# Fitting a helical minibinder to a SocA domain protein

An exposed patch of hydrocarbon bordered by charged residues poses a double problem: a binder has to cover the greasy part while leaving the charges with either water or a partner. The site here, on a type II toxin-antitoxin system antitoxin SocA domain-containing protein from Pedobacter, mixed methionine, leucine, valine and proline with lysine, arginine and glutamate.

Target sequence: MNQISKMAVHPKIPPFDYIVSKLKAWHSDLNPNNDADDLSKLKIMKLLFFVVAISSNRDQEGLLQTFDNFMALPYGHVESDIYANIDNSESYLFNDISLNLKPNSQPTDVDIELKDTIDNAINKLRLANQNLINYRAFDLVDISHKWQSWKTMYSLARKSGRYSMVIPKEMIMTELKTFVL

Starting binder, 67 residues: MIPLEFLKVVLKFIVKAYKSGELSKDITIKVLEFLLDLVEENMDTSDPDVKKFIKKVEKVKKEVESD

The predicted pose of the binder on its target:
């Protein structure tokens, strides 16, 4: 008798939208007199990787438990499920320029423990580089290219005649992490 | 310096990709040769654990070649 009034989205989308909301808030904190931003799709995808990676270490998957499908692509680490489903964001419209709100958004609730993990990751990332949110998208790509996980797996992709290859999450968990040019 | 554990993860991934059909025989051999190059460029090849890993990669390569 009762029907679901809203189509289910990919389960990674609600926590991704929560991350995006925190990235927007971070941008606004550093740019308080300007409603405009430069949070392009490429920039958000790069920042997603940094948030997920900083949440992890040798002993803990952190957000890699949720965002578990990173690939090495020409423009760095890309979460393939988010990339494939990003137009189904409940709260945001993404383009090559800036972040826009979707009209009449009805976001799906995110589990409190997952929100806490995301908040902690964002705070760690802000402490690691307070100005990272203001970097240009291709500066973030350049940072991602320094990571041994990308270097190794992208080199393997090219040796196999491909432009992408899955990155084992253990590489991201255990490598030296950098968030600066 | 790349930790040996990192390269062990890479080897496990290559074998899985070959067995699943994601990598062809010829490409798997090239990728295993690249892994050996990484070891020689980044590791102390006099270390017994590194020598053991090199032998394991060479054994996997021979098994792929003989398929």

All structures and outcomes here came from a model's predictions, and none was measured in a lab.

At the start, the binder's first helix laid Phe6, Val9, Val10 and Phe13 across a surface that included the target's Met153, Val166, Pro168 and Met171. Its second helix placed Ile27, Val31 and Phe34 along the target's Ser155 to Ser160 stretch. Each variant was made from, and compared with, the best design at that point, called the template. All mutations were in the binder.

## 1. Glu5Pro

Glu5Pro left predicted binding essentially unchanged, and the template stayed. Glu5 had only grazed the target's Arg58, and proline made no lasting contact. Proline often disrupts helices, but the first turn, where this one sat, tends to tolerate it.

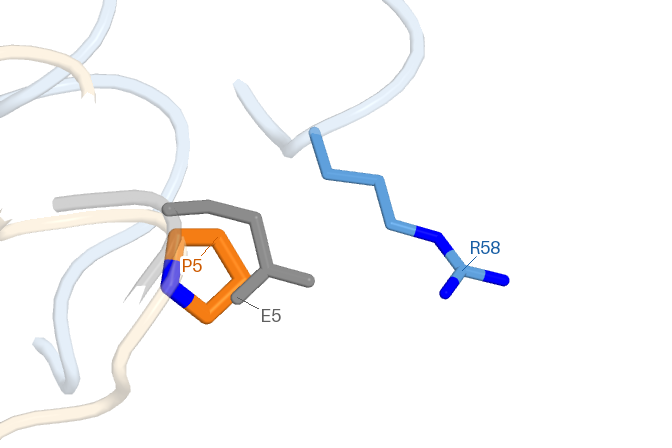
Glu5Pro near the target's Arg58, with the old side chain in gray, the new one in orange and target residues in blue. Dashes in these pictures mark polar contacts in a single prediction; some don't hold up in repeat predictions, and the text doesn't count them.

## 2. Asp47Lys

Asp47Lys ranked level with the template and was set aside. Neither side chain at this loop position engaged the target. Elsewhere, the binder's Val9 reached the target's Met171 and Val10 reached Thr152, without evident benefit.

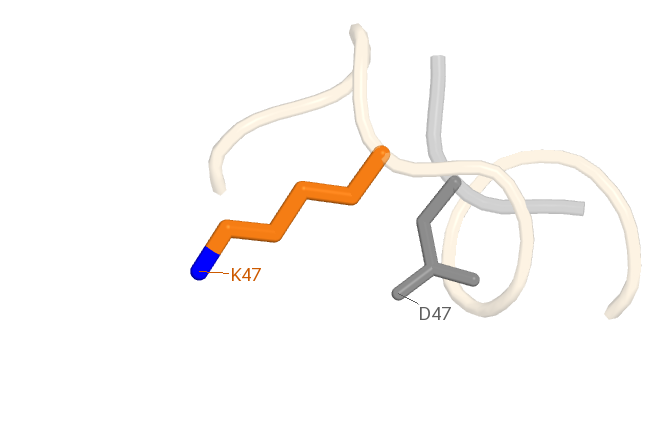
Asp47Lys, with no target residue close enough to draw.

## 3. Leu23Val and Leu38Phe

Leu23Val with Leu38Phe made binding less likely, by the model, and was dropped. Loop residue Leu23 had brushed the target's Ser160, Arg162 and Met165, while Leu38 on the second helix had skimmed Thr152. The model could not place the variant reliably, leaving no new contacts to explain the loss.

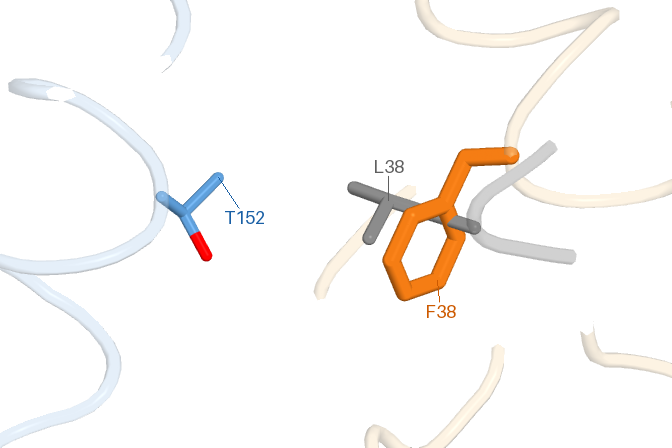
Leu38Phe beside the target's Thr152.

## 4. Pro3Thr, Ile27Val and Val57Ile

Together, Pro3Thr, Ile27Val and Val57Ile strengthened predicted binding and became the new template. Only position 27 touched the target, with valine resting against Ser160 as isoleucine had. On the first helix, Phe6 gained the target's Thr152 and Glu175, and Val9 gained Met171. Better seating of that helix may have helped, though no single mutation could be credited.

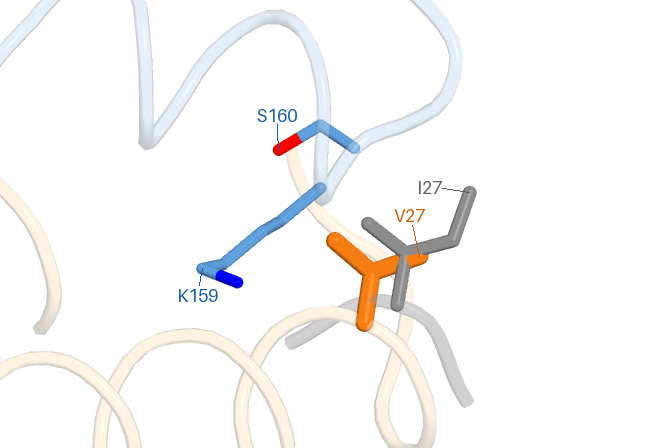
Ile27Val with the target's Lys159 and Ser160.

## 5. Glu5Gln

Glu5Gln made no real difference to the ranking and was not kept. In this template, Glu5 formed a salt bridge with the target's Arg58, which neutral glutamine gave up. The pair apparently contributed little, as is common for charges exposed to water.

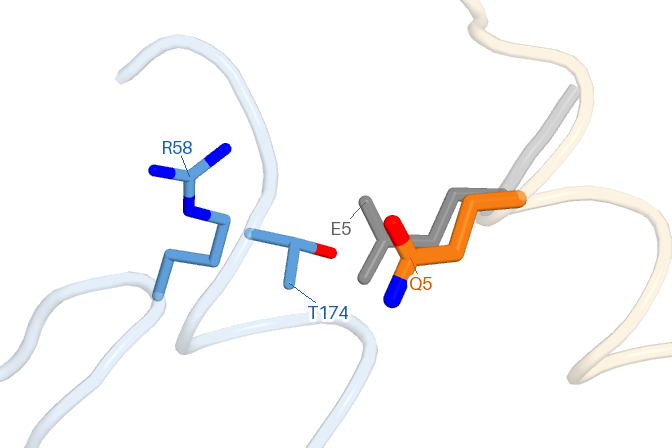
Glu5Gln near the target's Arg58 and Thr174.

## 6. Phe13Trp, Leu23Val and Phe34Met

Combining Phe13Trp, Leu23Val and Phe34Met weakened predicted binding, so the template stood. Phe13 had nestled among the target's Met153, Leu156, Met165, Val166 and Pro168, but the bulkier tryptophan kept only Met153 and Pro168. Met34 merely brushed Thr152, abandoning phenylalanine's hold on Ser155, Leu156 and Lys159, and Val23 lost leucine's faint contacts.

The binder's Met1 picked up the target's Leu176, but Phe6, Val9 and Ile14 each lost a partner. Thinner hydrophobic packing across both helices was a plausible cause.

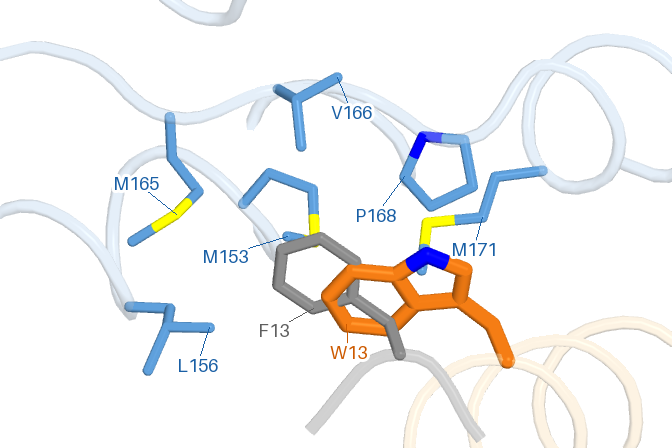
Phe13Trp among the target's Met153, Leu156, Met165, Val166, Pro168 and Met171.

## 7. Leu23Trp, Val31Ile and Phe34Leu

The variant carrying Leu23Trp, Val31Ile and Phe34Leu ranked lower and was discarded. Trp23 reached the target's Met165, Ile31 traded Leu156 for Ser160, and Leu34 held Leu156 and Lys159 but released Ser155. As in variant 6, the binder's Val9 came off the target's Pro168 and Ile14 came off Leu156. That repeated loss suggested that these changes had unsettled the first helix.

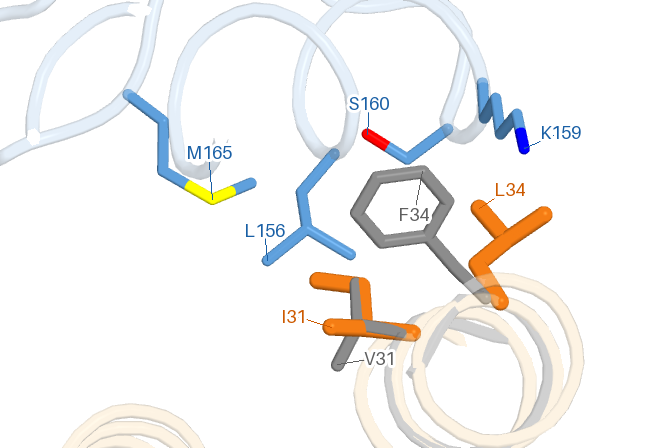
Phe34Leu and Val31Ile near the target's Leu156, Lys159, Ser160 and Met165, with the old binder laid onto the new pose.

## 8. Glu5Pro, Lys30Asp and Ser66Asn

Glu5Pro, Lys30Asp and Ser66Asn were jointly predicted to stabilize the complex, and all were carried forward. The contacts did not explain the gain: Pro5 gave up the salt bridge to the target's Arg58, and neither Asp30 nor Asn66 found a steady partner. Lys30 had lain close to the target's Lys159, however, so relief of charge repulsion was one possibility.

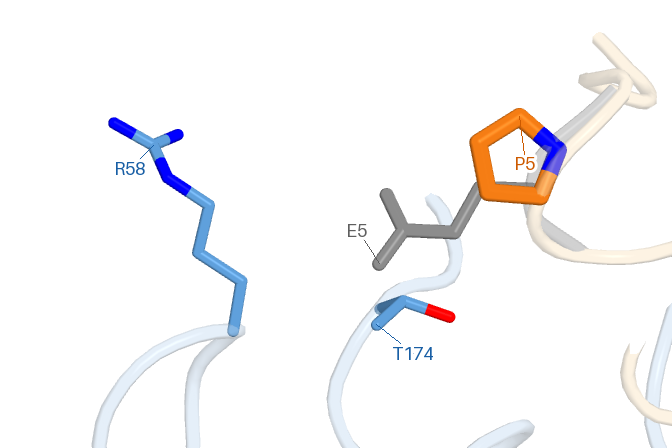
Glu5Pro with the target's Arg58 and Thr174.

## 9. Met1His

With Met1His, the design was about as likely to bind as before, by the model, and methionine stayed. Histidine leaned against the target's Leu176, where methionine had made no lasting contact. A touch from a presumably mobile chain end seemed to count for little.

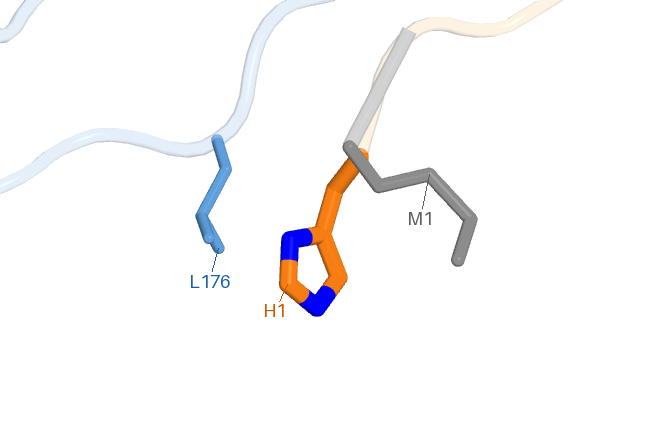
Met1His beside the target's Leu176.

## 10. Phe34Ser and Glu41Asp

Predicted binding was stronger with Phe34Ser and Glu41Asp, and this pair became part of the template. The binder shifted its pose. Where Phe34 had covered the target's Ser155, Leu156 and Lys159, little Ser34 tucked against Lys159 and Ser160 and hydrogen bonded to their backbone. Asp41 lay against Lys159 and formed a salt bridge with it, whereas Glu41 had been unengaged.

The shift also gave the binder's Met1 a backbone hydrogen bond to the target's Gln148. Ile2 moved from Gln148 to Thr152, Val10 moved from Thr152 to Met153, and Phe13 left Met153. Removing the ring may have let the second helix settle into a polar fit, but the two mutations were not separated.

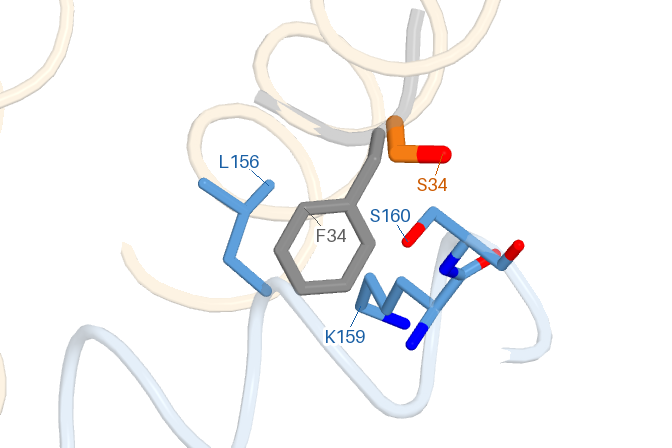
Phe34Ser with the target's Leu156, Lys159 and Ser160, with the old binder laid onto the new pose.

## 11. Phe13Val

Phe13Val ranked far lower and was rejected. Phe13 had rested on the target's Val166 and Pro168, and with valine the model found no dependable binding arrangement. Valine was probably too short to cover this hydrophobic spot. Alongside tryptophan's poorer packing in variant 6, that pointed to a need for the right shape as well as greasiness.

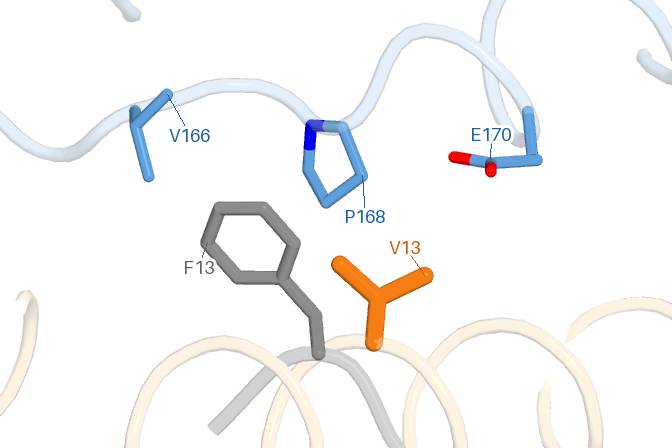
Phe13Val facing the target's Val166, Pro168 and Glu170.

## 12. Ser34Thr

Ser34Thr was predicted to destabilize the complex severely, so serine remained. Threonine touched the target's Leu156 and Lys159 but lost serine's hydrogen bonding to the backbone of Lys159 and Ser160. The binder's Met1 lost Gln148, Ile2 lost Thr152 and Phe6 lost Glu175, while older contacts returned, including Phe13 with Met153.

Threonine also carries a hydroxyl, so its extra methyl group probably obstructed the close approach that serine allowed.

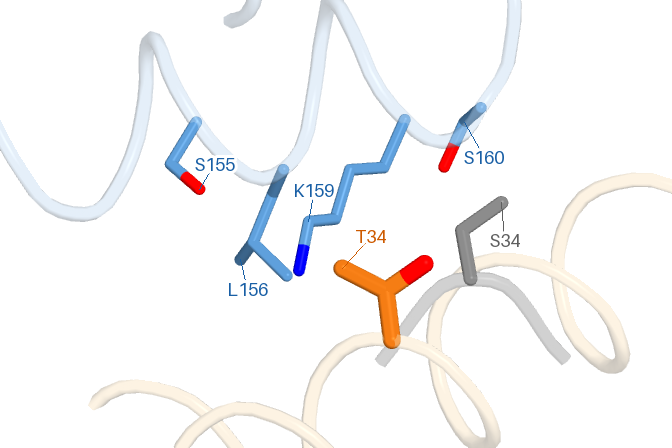
Ser34Thr against the target's Ser155, Leu156, Lys159 and Ser160.

## 13. Leu7Val, Asp30Arg and Asp41Ile

Predicted binding was much weaker with Leu7Val, Asp30Arg and Asp41Ile, and none was kept. In the template, Asp30 now formed a salt bridge with the target's Arg162, as Asp41 did with Lys159. Both bridges vanished: Arg30 only skimmed Lys159 and Ser160, and Ile41 had no partner. Val7 lost leucine's light touch on Thr152, and the binder's N-terminal contacts slipped much as in variant 12.

Stripping acids from a positive patch and adding an arginine was the likeliest cause, although the individual shares were unknown.

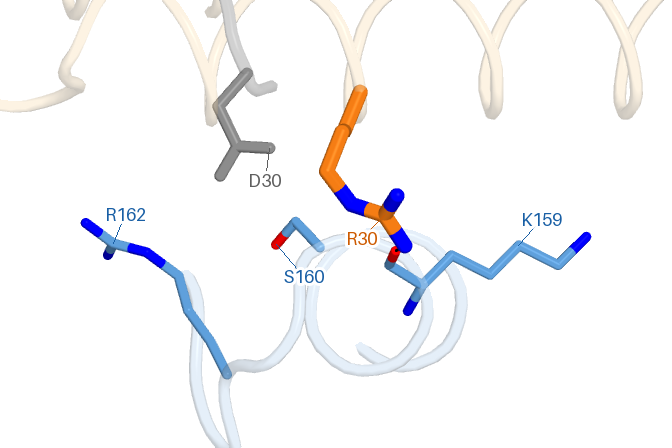
Asp30Arg near the target's Lys159, Ser160 and Arg162.

## 14. Val9Ile

Val9Ile made binding more likely, by the model, and was adopted. Isoleucine met the same target residues as valine: Pro168, Glu170 and Met171. Its additional carbon presumably filled that space more snugly.

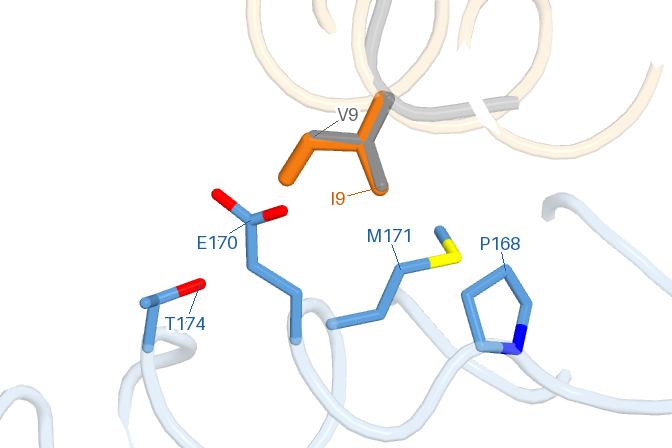
Val9Ile with the target's Pro168, Glu170, Met171 and Thr174.

## 15. Ala17Gly

The ranking held steady with Ala17Gly, and the template kept alanine. Neither residue engaged the target from this first-helix position. Glycine usually makes helices less stable, but no such cost showed in the prediction.

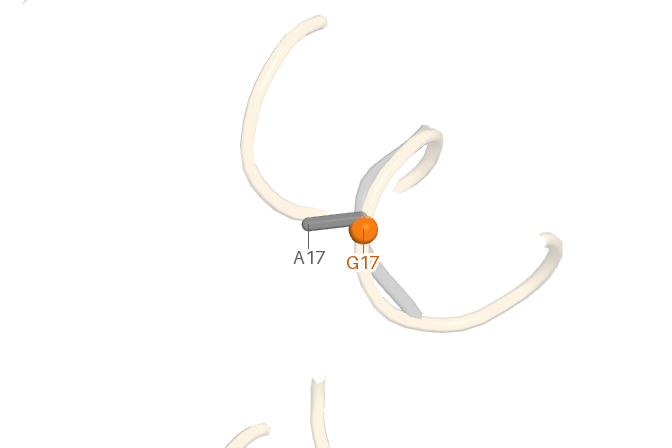
Ala17Gly, with no target residue within drawing range.

## 16. Met1His, Ile9Val and Glu40Lys

Met1His, Ile9Val and Glu40Lys together ranked much lower, leaving the template in place. His1 preserved the backbone hydrogen bond to the target's Gln148, Val9 kept isoleucine's partners, and position 40 stayed out of contact. Elsewhere, the binder's Val31 lost the target's Leu156.

Undoing Val9Ile probably contributed, and Lys40 may have made the second helix less attractive to the target's positive patch. The contacts alone did not account for so large a fall.

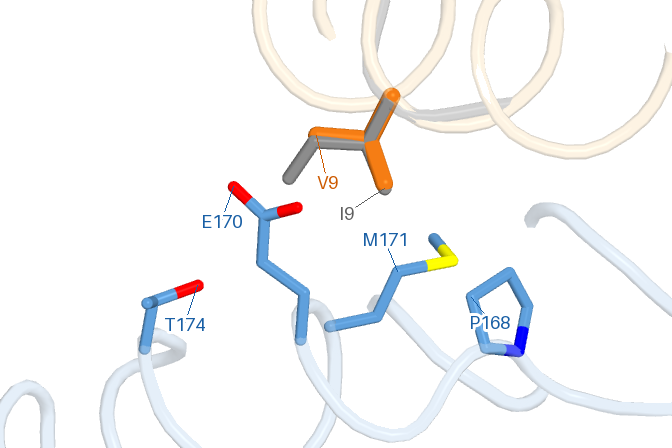
Ile9Val beside the target's Pro168, Glu170, Met171 and Thr174.

## The final design

Variant 14 was the best overall, ranking far above the start with a confidently predicted interface. It carried Pro3Thr, Glu5Pro, Val9Ile, Ile27Val, Lys30Asp, Phe34Ser, Glu41Asp, Val57Ile and Ser66Asn.

Final sequence: MITLPFLKIVLKFIVKAYKSGELSKDVTIDVLESLLDLVEDNMDTSDPDVKKFIKKIEKVKKEVEND

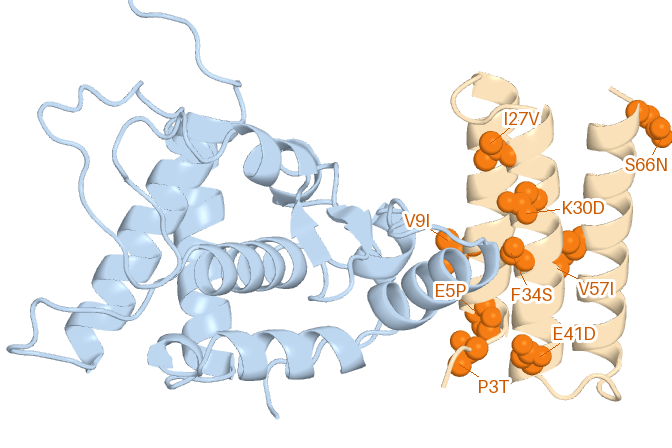
The final complex, with the target in pale blue, the binder in pale orange and side chains that differ from the start as orange spheres.

## What this target wants

On the binder's first helix, the predictions favored a well-fitted hydrophobic face: Phe13 over the target's Val166 and Pro168, and isoleucine rather than valine at position 9, against Pro168, Glu170 and Met171. The binder's Phe6 and Val10 also covered Met171, and its Lys12 paired with Glu170, although these were never varied.

On the second helix, they favored small Ser34 hydrogen bonding to the target's backbone at Lys159 and Ser160, flanked by Asp30 facing Arg162 and Asp41 facing Lys159. Support for those acids came only from combined mutations. The binder's Val31 and Leu38 covered the target's Leu156.

The clearest things to avoid were shrinking Phe13 to valine and enlarging Ser34 even to threonine. Variants that put positive charge at binder position 30 or 40 also fared badly, though other mutations accompanied it. Single changes at positions 1, 5, 17 and 47 made little predicted difference.